# Reshaping a nanobody against imidazoleglycerol-phosphate dehydratase

The target is imidazoleglycerol-phosphate dehydratase, an enzyme of histidine biosynthesis, from Candidatus Vidania fulgoroideae. The site is a face of beta strands and adjoining loops that mixes aromatic, aliphatic and charged side chains.

Target sequence: MKKDFYLERKTLESNIKIRINTSHHTHFIKINSGIKAFDHMLYQTAYHGNISIKVNCIGDLMVDTHHTIEDTGIVIGKLLKKIFHYKKTRFTSAYVAMDEALTRIVVDISGRSFFNYNLKDSNSDINGISINKTIEFLKALVRQAQITLHLSNYGSNNHHIIESIFKCLGIIIKKSLKLKRKFNYSTKYD

Starting nanobody: QVQLQESGGGLVQAGGSLRLSCAASGRTFSLELMGWFRKAPGKEREFVAAILLSDGITYYADSVKGRFAFSRDNAKNTVYLQMNSLKPEDTAVYYCVAFRKPSPSDSPSSPLDYWGQGTQVTVSS

Predicted starting complex, target first:
């Protein structure tokens, strides 16, 4: 069973390298996208997904951060397509509450790309991430992973909305693959 | 289809208590979560509390933790919200919500949620 997945995507505007490891013996989360708020959100996905991830984005941020976020969604989506080949369940749901916000994500690993959401448009940027940029990330991810994803959110604080979405994505990955909590222990006695 | 009927709202003094009820009828076997949202004048609707029907896990907004308690009666398809230590800022219309499991026959426009008509809670200072 394959547990280590790597993809590099190079364009004129960026070079994105992502490694995802689903082994319960592996423990790393190192995310350097160039956008600290986005790094925090991806960290939530990895942590709640019980996956190890390395993300390195080298890009022309002079264009804008939108391309970095969308392109990261493309790469993660392509990796998830490969990872979901090893799914343990086809249908999963996750719920996350953060103060006034409640988010639900429901996924069918269907082989067909479909994204339904109820998010209201918002241009409010929170240190390089926004509702609109999160929607573009999810559109790219869903298209490349070839999954059916329904997103329902009821909240008013954009940080709570965005963070709860990325936490839900992590829980979906964990549940779909039935990933156990990661543990490190010393092997120096072996 | 699922229909939700709220009751238990009213006027109460600060520090008082109320118990809201929400009874679900119709195709309730498909429900996944039941909960409460509230809307005060001039504010957006906000989450209050919810229960996952499969395992009974409850969620609370931070503003109500420790004051509100969720419970249910599976035989009657009814959920309850016990609201203690009420504050004037709890004044709102409280809406019961139920989320259903998606189905392979759903279209992009298929609703996944059902909402009650709302019940007014007014907390005077």
């Amino acid at each position: 069973m394959k547990k280590d997945f790597y993809l590099e995507r190079k364009t004129l505007e960026s070079n994105i390298k992502i490694r995802i490891n689903t082994s319960h013996h592996t423990h790393f989360i190192k995310i350097n996208s160039g956008i600290k708020a986005f790094d925090h959100m991806l960290y939530q996905t990895a942590y709640h997904g019980n996956i190890s991830i390395k993300v390195n984005c080298i890009g022309d941020l002079m264009v804008d951060t939108h391309h970095t976020i969308e392109d990261t969604g493309i790469v993660i989506g392509k990796l998830l397509k490969k990872i979901f080949h090893y799914k343990k369940t086809r249908f999963t749901s996750a719920y996350v509450a953060m103060d006034e916000a409640l988010t639900r994500i429901v996924v069918d690993i269907s082989g067909r790309s479909f994204f339904n959401y109820n998010l209201k448009d918002s241009n409010s940027d929170i240190n390089g991430i926004s509702i609109n940029k999160t929607i573009e990330f999810l559109k790219a991810l869903v298209r490349q992973a070839q999954i059916t994803l329904h997103l329902s959110n009821y909240g008013s604080n954009n940080h709570h909305i965005i963070e709860s979405i990325f936490k839900c994505l992590g829980i979906i990955i964990k549940k779909s693959l039935k990933l156990k909590r990661k543990f490190n222990y010393s092997t120096k006695y072996d | 289809q699922v229909q939700l009927q709220e009751s238990g709202g009213g006027l109460v003094q600060a520090g008082g208590s109320l118990r809201l009820s929400c009874a679900a009828s119709g195709r309730t076997f498909s429900l996944e979560l039941m909960g409460w949202f509230r809307k005060a004048p001039g504010k957006e609707r906000e989450f209050v509390a919810a229960i996952l029907l499969s395992d009974g896990i409850t969620y609370y907004a931070d503003s109500v933790k420790g004051r509100f308690a969720f419970s249910r009666d599976n035989a009657k398809n009814t959920v309850y919200l016990q609201m203690n230590s009420l504050k004037p800022e709890d004044t709102a219309v409280y809406y019961c919500v139920a989320f259903r499991k998606p189905s392979p026959s759903d279209s992009p426009s298929s609703p996944l949620d059902y909402w009650g008509q709302g019940t007014q809670v007014t907390v005077s200072s």

All structures and binding outcomes here are computed, and none has been measured. Residues are numbered sequentially along each chain, without an antibody numbering scheme.

## 1. L52R and F99P

The binder's Leu52, in CDR2, rests on target Tyr95. Its Phe99, in CDR3, lies against target Tyr95, Leu102, Arg104 and Tyr154. The predicted effect of replacing both is negative, and no reliable pose emerges. Adding charge to a hydrophobic contact could be costly, as could trading a broad ring for proline.

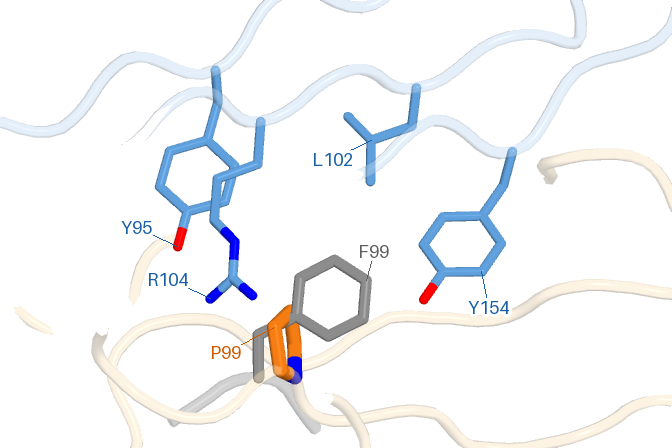
F99P on the earlier pose near target Tyr95, Leu102, Arg104 and Tyr154, with the old side chain gray, the new one orange and target residues blue. Throughout, dashed lines are the polar contacts of just the one model drawn; the text goes by what most predictions agree on, which may be fewer bonds.

## 2. L33W and P108F

Leu33 in CDR1 touches target Tyr95, and Pro108 in CDR3 touches target Phe114. The variant scores below the starting design. Its placement is uncertain, but either larger ring may crowd an existing contact.

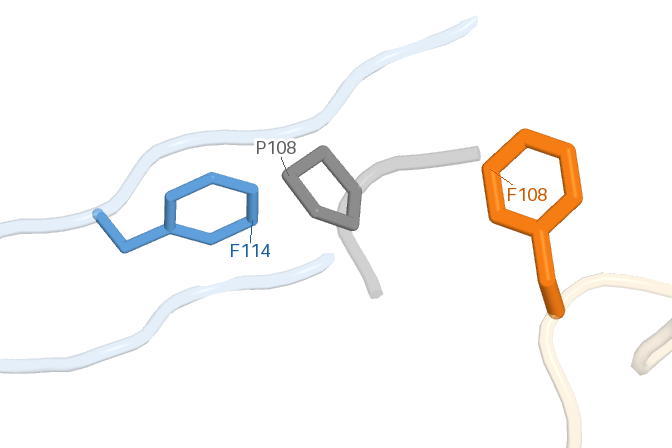
P108F beside target Phe114, overlaid on the earlier pose.

## 3. E32Q and F99L

Glu32 in CDR1 hydrogen-bonds to target Ser93 and Tyr95 and leans on that tyrosine, as binder Phe99 does. This pair is computed to be unfavorable. There is no dependable structure, though the result suggests that the lost charge, the lost ring or both matter.

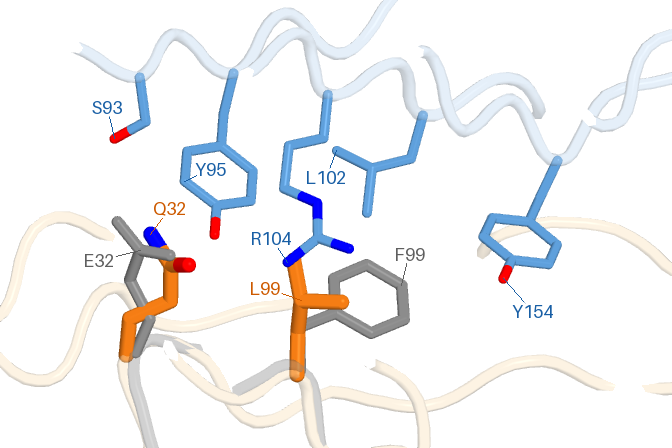
F99L and E32Q on the earlier pose, with target Ser93, Tyr95, Leu102, Arg104 and Tyr154.

## 4. E32N and D113Y

Both substitutions remove binder acids: Glu32, bonded to target Ser93 and Tyr95, and CDR3's Asp113, hydrogen-bonded to target Tyr154. The variant comes out behind in the prediction, with its contacts unresolved. Asparagine may be too short to replace glutamate, or the new tyrosine may lack room.

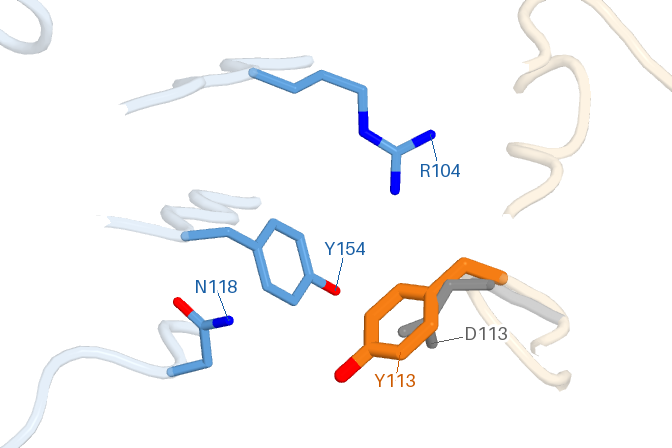
D113Y on the earlier pose, near target Arg104, Asn118 and Tyr154.

## 5. Y59H and R100A

Tyr59 in CDR2 covers target Ala97, while Arg100 in CDR3 hydrogen-bonds through its backbone to target Arg104. The predicted effect is about neutral, so the starting design remains the running best.

Binder His59 finds no lasting partner, and binder Leu112 leaves target His150. The new Ala100 keeps the backbone bond, which may explain why the arginine side chain seems dispensable.

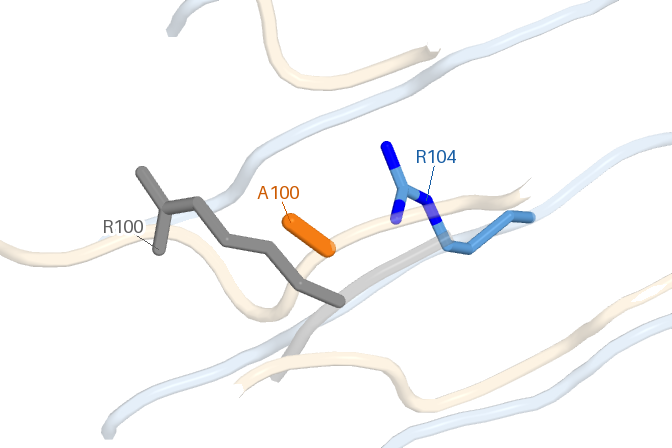
R100A beside target Arg104.

## 6. L33F and Y59W

The binder's Leu33 and Tyr59 touch target Tyr95 and Ala97, respectively. Enlarging both is expected to reduce affinity. No convincing complex results, so crowding along this strand is only a possible cause.

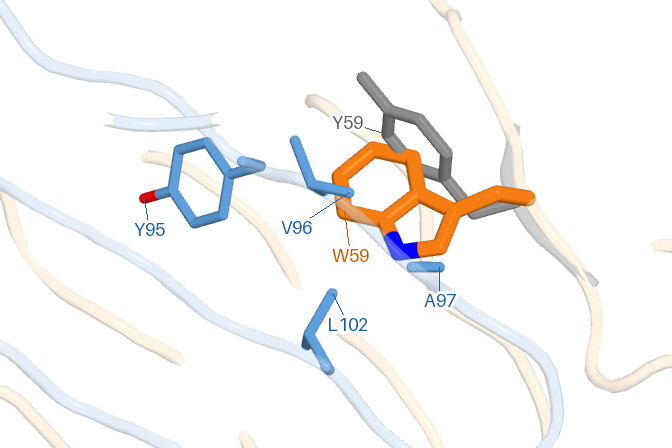
Y59W on the earlier pose, with target Tyr95, Val96, Ala97 and Leu102.

## 7. L52W and P108G

Binder Leu52 sits against target Tyr95, and binder Pro108 against target Phe114. The variant scores below the running best and cannot be placed reliably. Tryptophan may be too bulky, while glycine removes packing surface and could loosen CDR3.

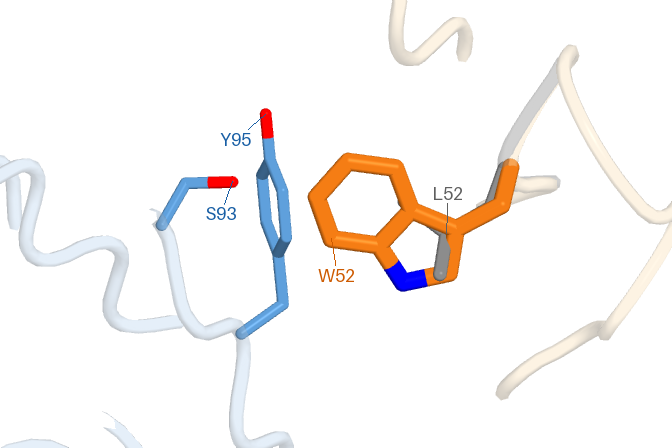
L52W on the earlier pose, beside target Ser93 and Tyr95.

## 8. E32V and F99V

Valines replace the binder's Glu32 and Phe99, which both contact target Tyr95. The change is computed to be unfavorable, leaving no clear binding mode. Valine's side chain cannot hydrogen-bond, and it probably cannot cover the surface that a phenyl ring does.

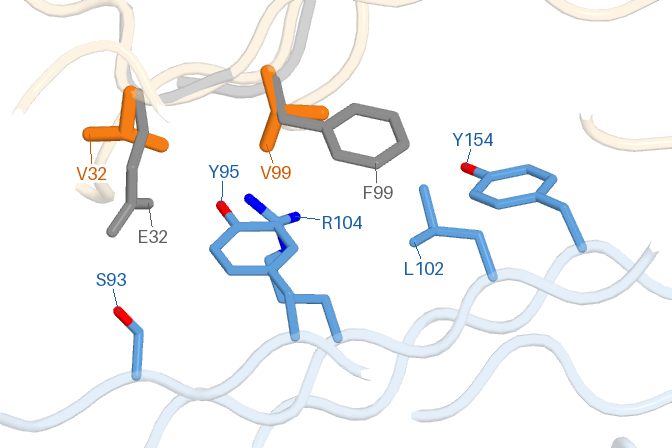
F99V and E32V on the earlier pose, with target Ser93, Tyr95, Leu102, Arg104 and Tyr154.

## 9. E32V and P102V

Binder Glu32, the partner of target Ser93 and Tyr95, now changes alongside CDR3's Pro102, which rests on target Val106. The predicted effect is negative and the pose doubtful. Every variant lacking Glu32 has fallen behind, hinting that its hydrogen bonds or charge matter, although each carries a second substitution.

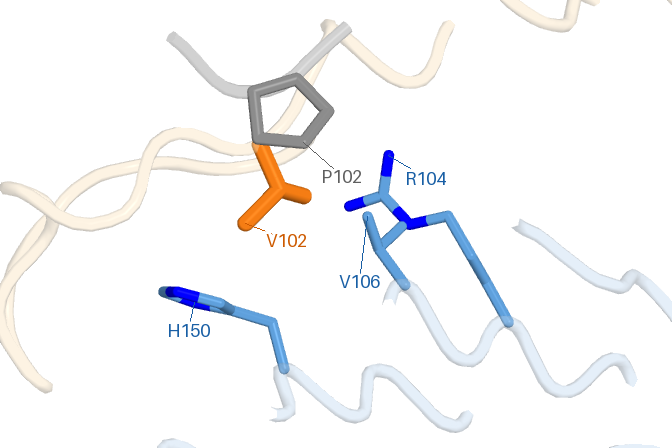
P102V near target Arg104, Val106 and His150.

## 10. S103F and P108D

In CDR3, Ser103 has no consistent target contact, and Pro108 lies on target Phe114. This variant comes out ahead in the prediction and becomes the running best.

Binder Asp108 keeps the Phe114 contact and forms a salt bridge with target Arg112. It also packs against and hydrogen-bonds to target Thr148, and makes a backbone hydrogen bond with target His150. This network plausibly outweighs repulsion from the target's own Asp108 nearby.

Binder Phe103 only grazes target Phe91, which binder Pro102 now touches too. The bonds from binder Arg100 and Asp113 to target Arg104 and Tyr154 are lost. The contacts point toward the new aspartate, but the two substitutions are not tested separately.

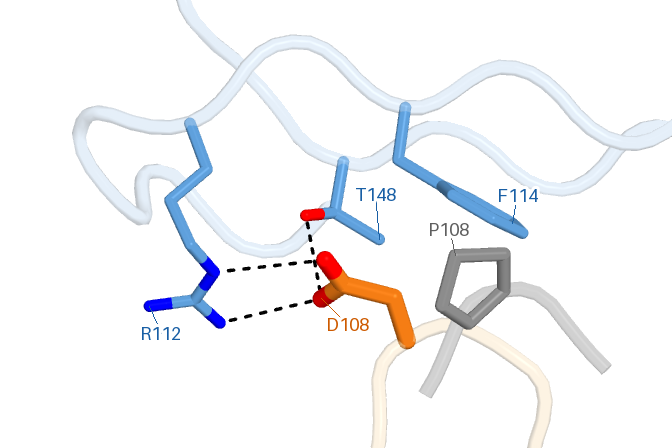
P108D with target Arg112, Phe114 and Thr148, the old binder overlaid on the new pose.

## 11. L33F and F99D

Binder Leu33 touches target Tyr95, while binder Phe99 now spans target Tyr95, Arg104 and Tyr154. The variant scores far below the running best, without a trustworthy pose. An aspartate near an arginine may look attractive, but it sacrifices ring packing and risks burying a charge. The extra bulk in CDR1 may also hurt.

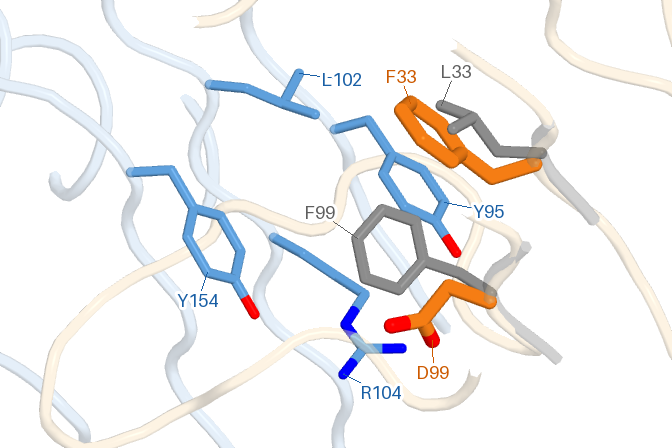
F99D and L33F on the earlier pose, with target Tyr95, Leu102, Arg104 and Tyr154.

## 12. K101L and P104E

CDR3's Lys101 has no stable partner on the target, and its Pro104 rests on target Phe91. The pair is expected to enhance affinity, and both substitutions are carried forward.

Binder Leu101 settles against target Thr92 and Ser93. Binder Glu104 retains the Phe91 contact and adds a salt bridge to target Arg90. The added packing and charge pairing may together offset a lost backbone bond between binder Leu112 and target Arg104.

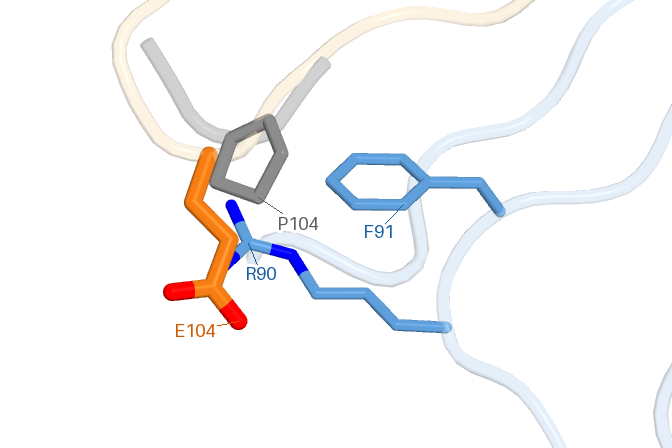
P104E beside target Arg90 and Phe91.

## 13. S109D and L112Y

In CDR3, Ser109 touches target Phe114, and Leu112 lies against target Val106 and His150. The predicted effect is strongly negative, and the binding geometry is unresolved. An acid may suit the phenyl ring poorly, or tyrosine may not fit where leucine does.

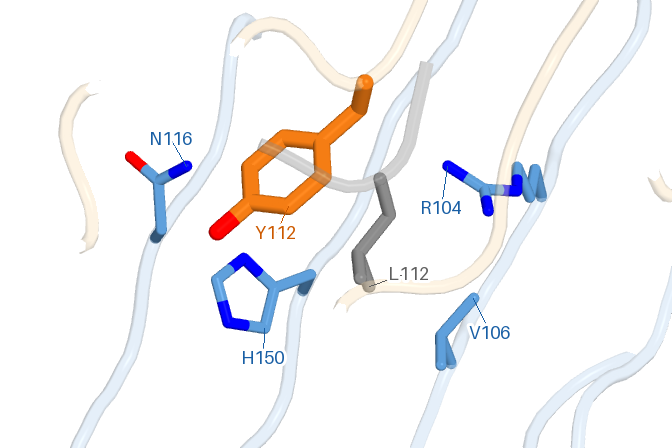
L112Y with target Arg104, Val106, Asn116 and His150.

## 14. L33I and F99T

The binder's Leu33 and Phe99 share target Tyr95, and Phe99 also meets target Arg104. The variant comes out far behind in the prediction, with no credible pose. Loss of the aromatic ring is again a likely contributor, though isoleucine's different branching could matter too.

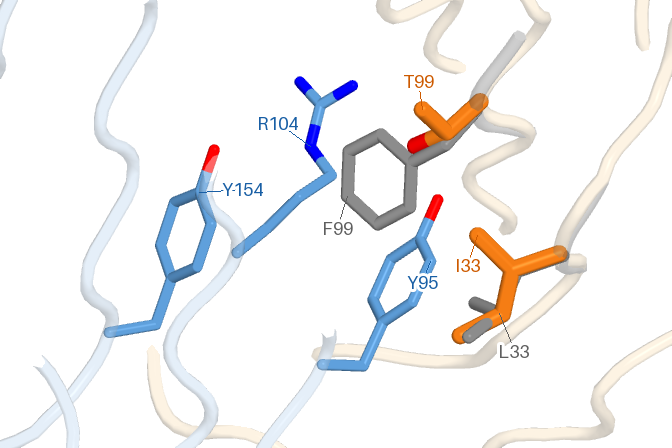
F99T and L33I on the earlier pose, with target Tyr95, Arg104 and Tyr154.

## 15. E104D and D108P

Binder Glu104, paired with target Arg90, is shortened. Binder Asp108, bonded to target Arg112, Thr148 and His150, returns to proline. The result is computed to be unfavorable.

The shorter acid keeps its contacts with target Arg90 and Phe91, whereas the proline keeps only target Phe114. Losing the polar network is the likelier cause, even though binder Phe99 and Asp113 regain target Tyr154.

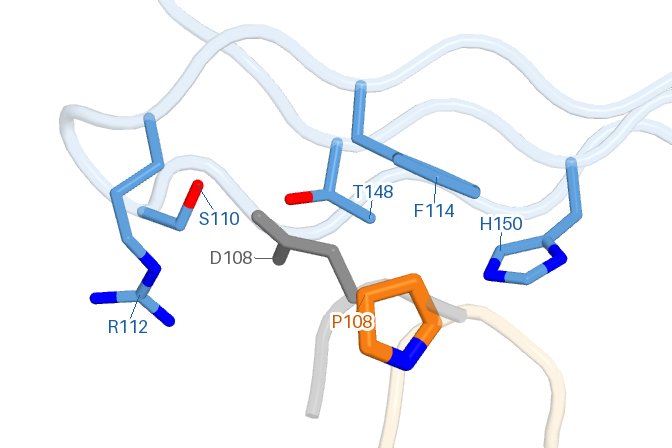
D108P with target Ser110, Arg112, Phe114, Thr148 and His150.

## 16. D108V and L112Y

This variant replaces binder Asp108, the partner of target Arg112, and binder Leu112, which lies on target Val106 and His150. It is expected to reduce affinity sharply.

The valine touches only target Phe114, and the tyrosine trades target Val106 for Arg104 while keeping His150. Binder Glu44 loses a salt bridge to target Lys120, and binder Pro102 leaves target Phe91. Extra packing by binder Glu46 and Phe99 apparently cannot compensate.

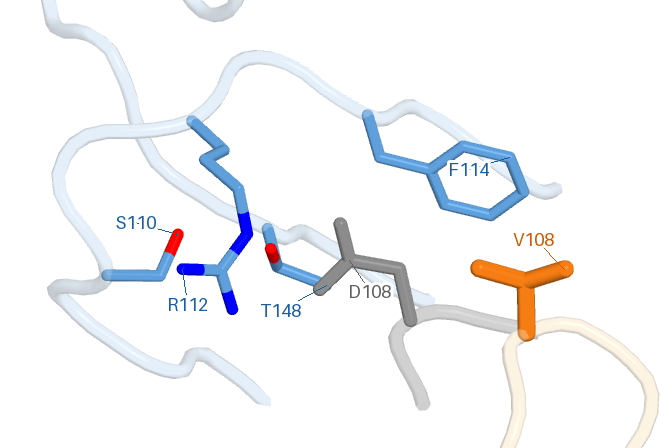
D108V with target Ser110, Arg112, Phe114 and Thr148.

## 17. F103N and D108G

Binder Phe103 brushes target Phe91, while binder Asp108 engages target Arg112, Phe114, Thr148 and His150. The variant scores far below the running best.

The asparagine still skims Phe91, but glycine retains only the backbone bond to His150. This suggests that the aspartate's side chain is the important loss, perhaps compounded by a more flexible loop.

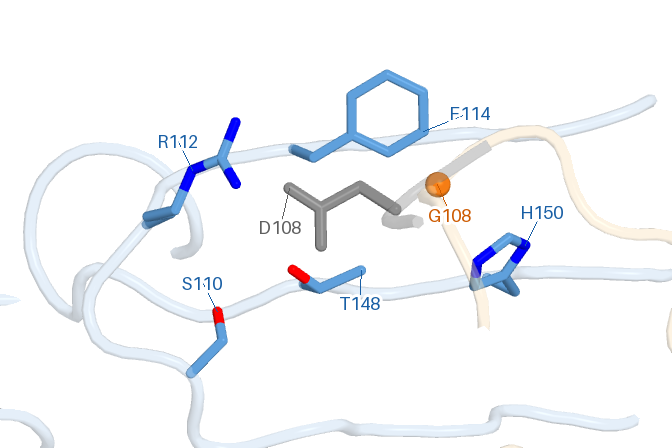
D108G with target Ser110, Arg112, Phe114, Thr148 and His150.

## 18. F99Y and F103S

Binder Phe99 lies against target Tyr95 and Arg104, and binder Phe103 makes glancing contact with target Phe91. The predicted effect is positive, making this the running best.

Binder Tyr99 preserves the ring contacts and adds a hydrogen bond to target Ser152, while the restored Ser103 still grazes Phe91. In the framework, Arg45 gains packing against target Tyr154, and Asp62 gains a backbone hydrogen bond with target Asp99. Keeping the ring while adding a hydroxyl is a plausible explanation, although the serine may contribute.

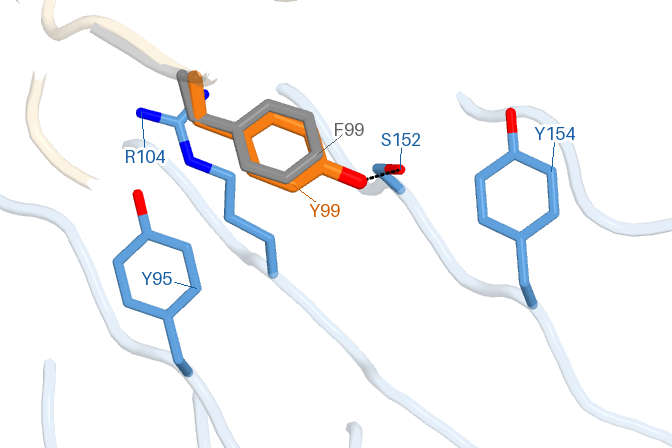
F99Y with target Tyr95, Arg104, Ser152 and Tyr154.

## What this target wants from a binder

Variant 18 is the overall best, carrying F99Y, K101L, P104E and P108D. It comes out far ahead of the start in the prediction, with moderate confidence in its modelled interface.

Final sequence: QVQLQESGGGLVQAGGSLRLSCAASGRTFSLELMGWFRKAPGKEREFVAAILLSDGITYYADSVKGRFAFSRDNAKNTVYLQMNSLKPEDTAVYYCVAYRLPSESDSDSSPLDYWGQGTQVTVSS

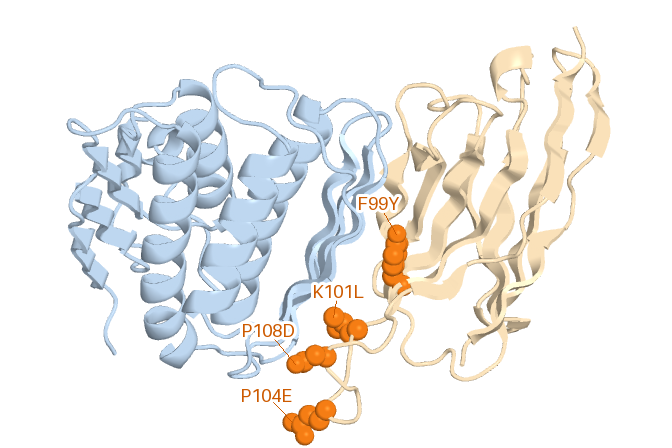
The final complex, with the target pale blue, the binder pale orange and side chains that differ from the start as orange spheres.

The predictions favor an aromatic ring at binder position 99, against target Tyr95 and Arg104, with tyrosine also reaching Ser152. They favor aspartate at binder position 108, facing target Arg112 and Thr148. They also support keeping binder Glu32, which bonds to target Ser93 and Tyr95 and, in the final model, pairs with Arg104.

Around these anchors, the favored design uses modest nonpolar side chains: binder Leu33 and Leu52 on target Tyr95, binder Leu101 on target Ser93, and binder Pro102 and Leu112 on target Val106. Binder Glu104 rests on target Phe91, although its salt bridge to Arg90 is absent from the final model. The framework contributes too, with Phe37, Phe47 and Trp115 covering the patch around target Leu102 and Tyr154.

Because substitutions come in pairs, individual preferences remain inferences. Within that limit, the predictions favor avoiding larger rings at binder positions 33, 52 and 112, nonaromatic residues at 99, and loss of the acids at 32 and 108.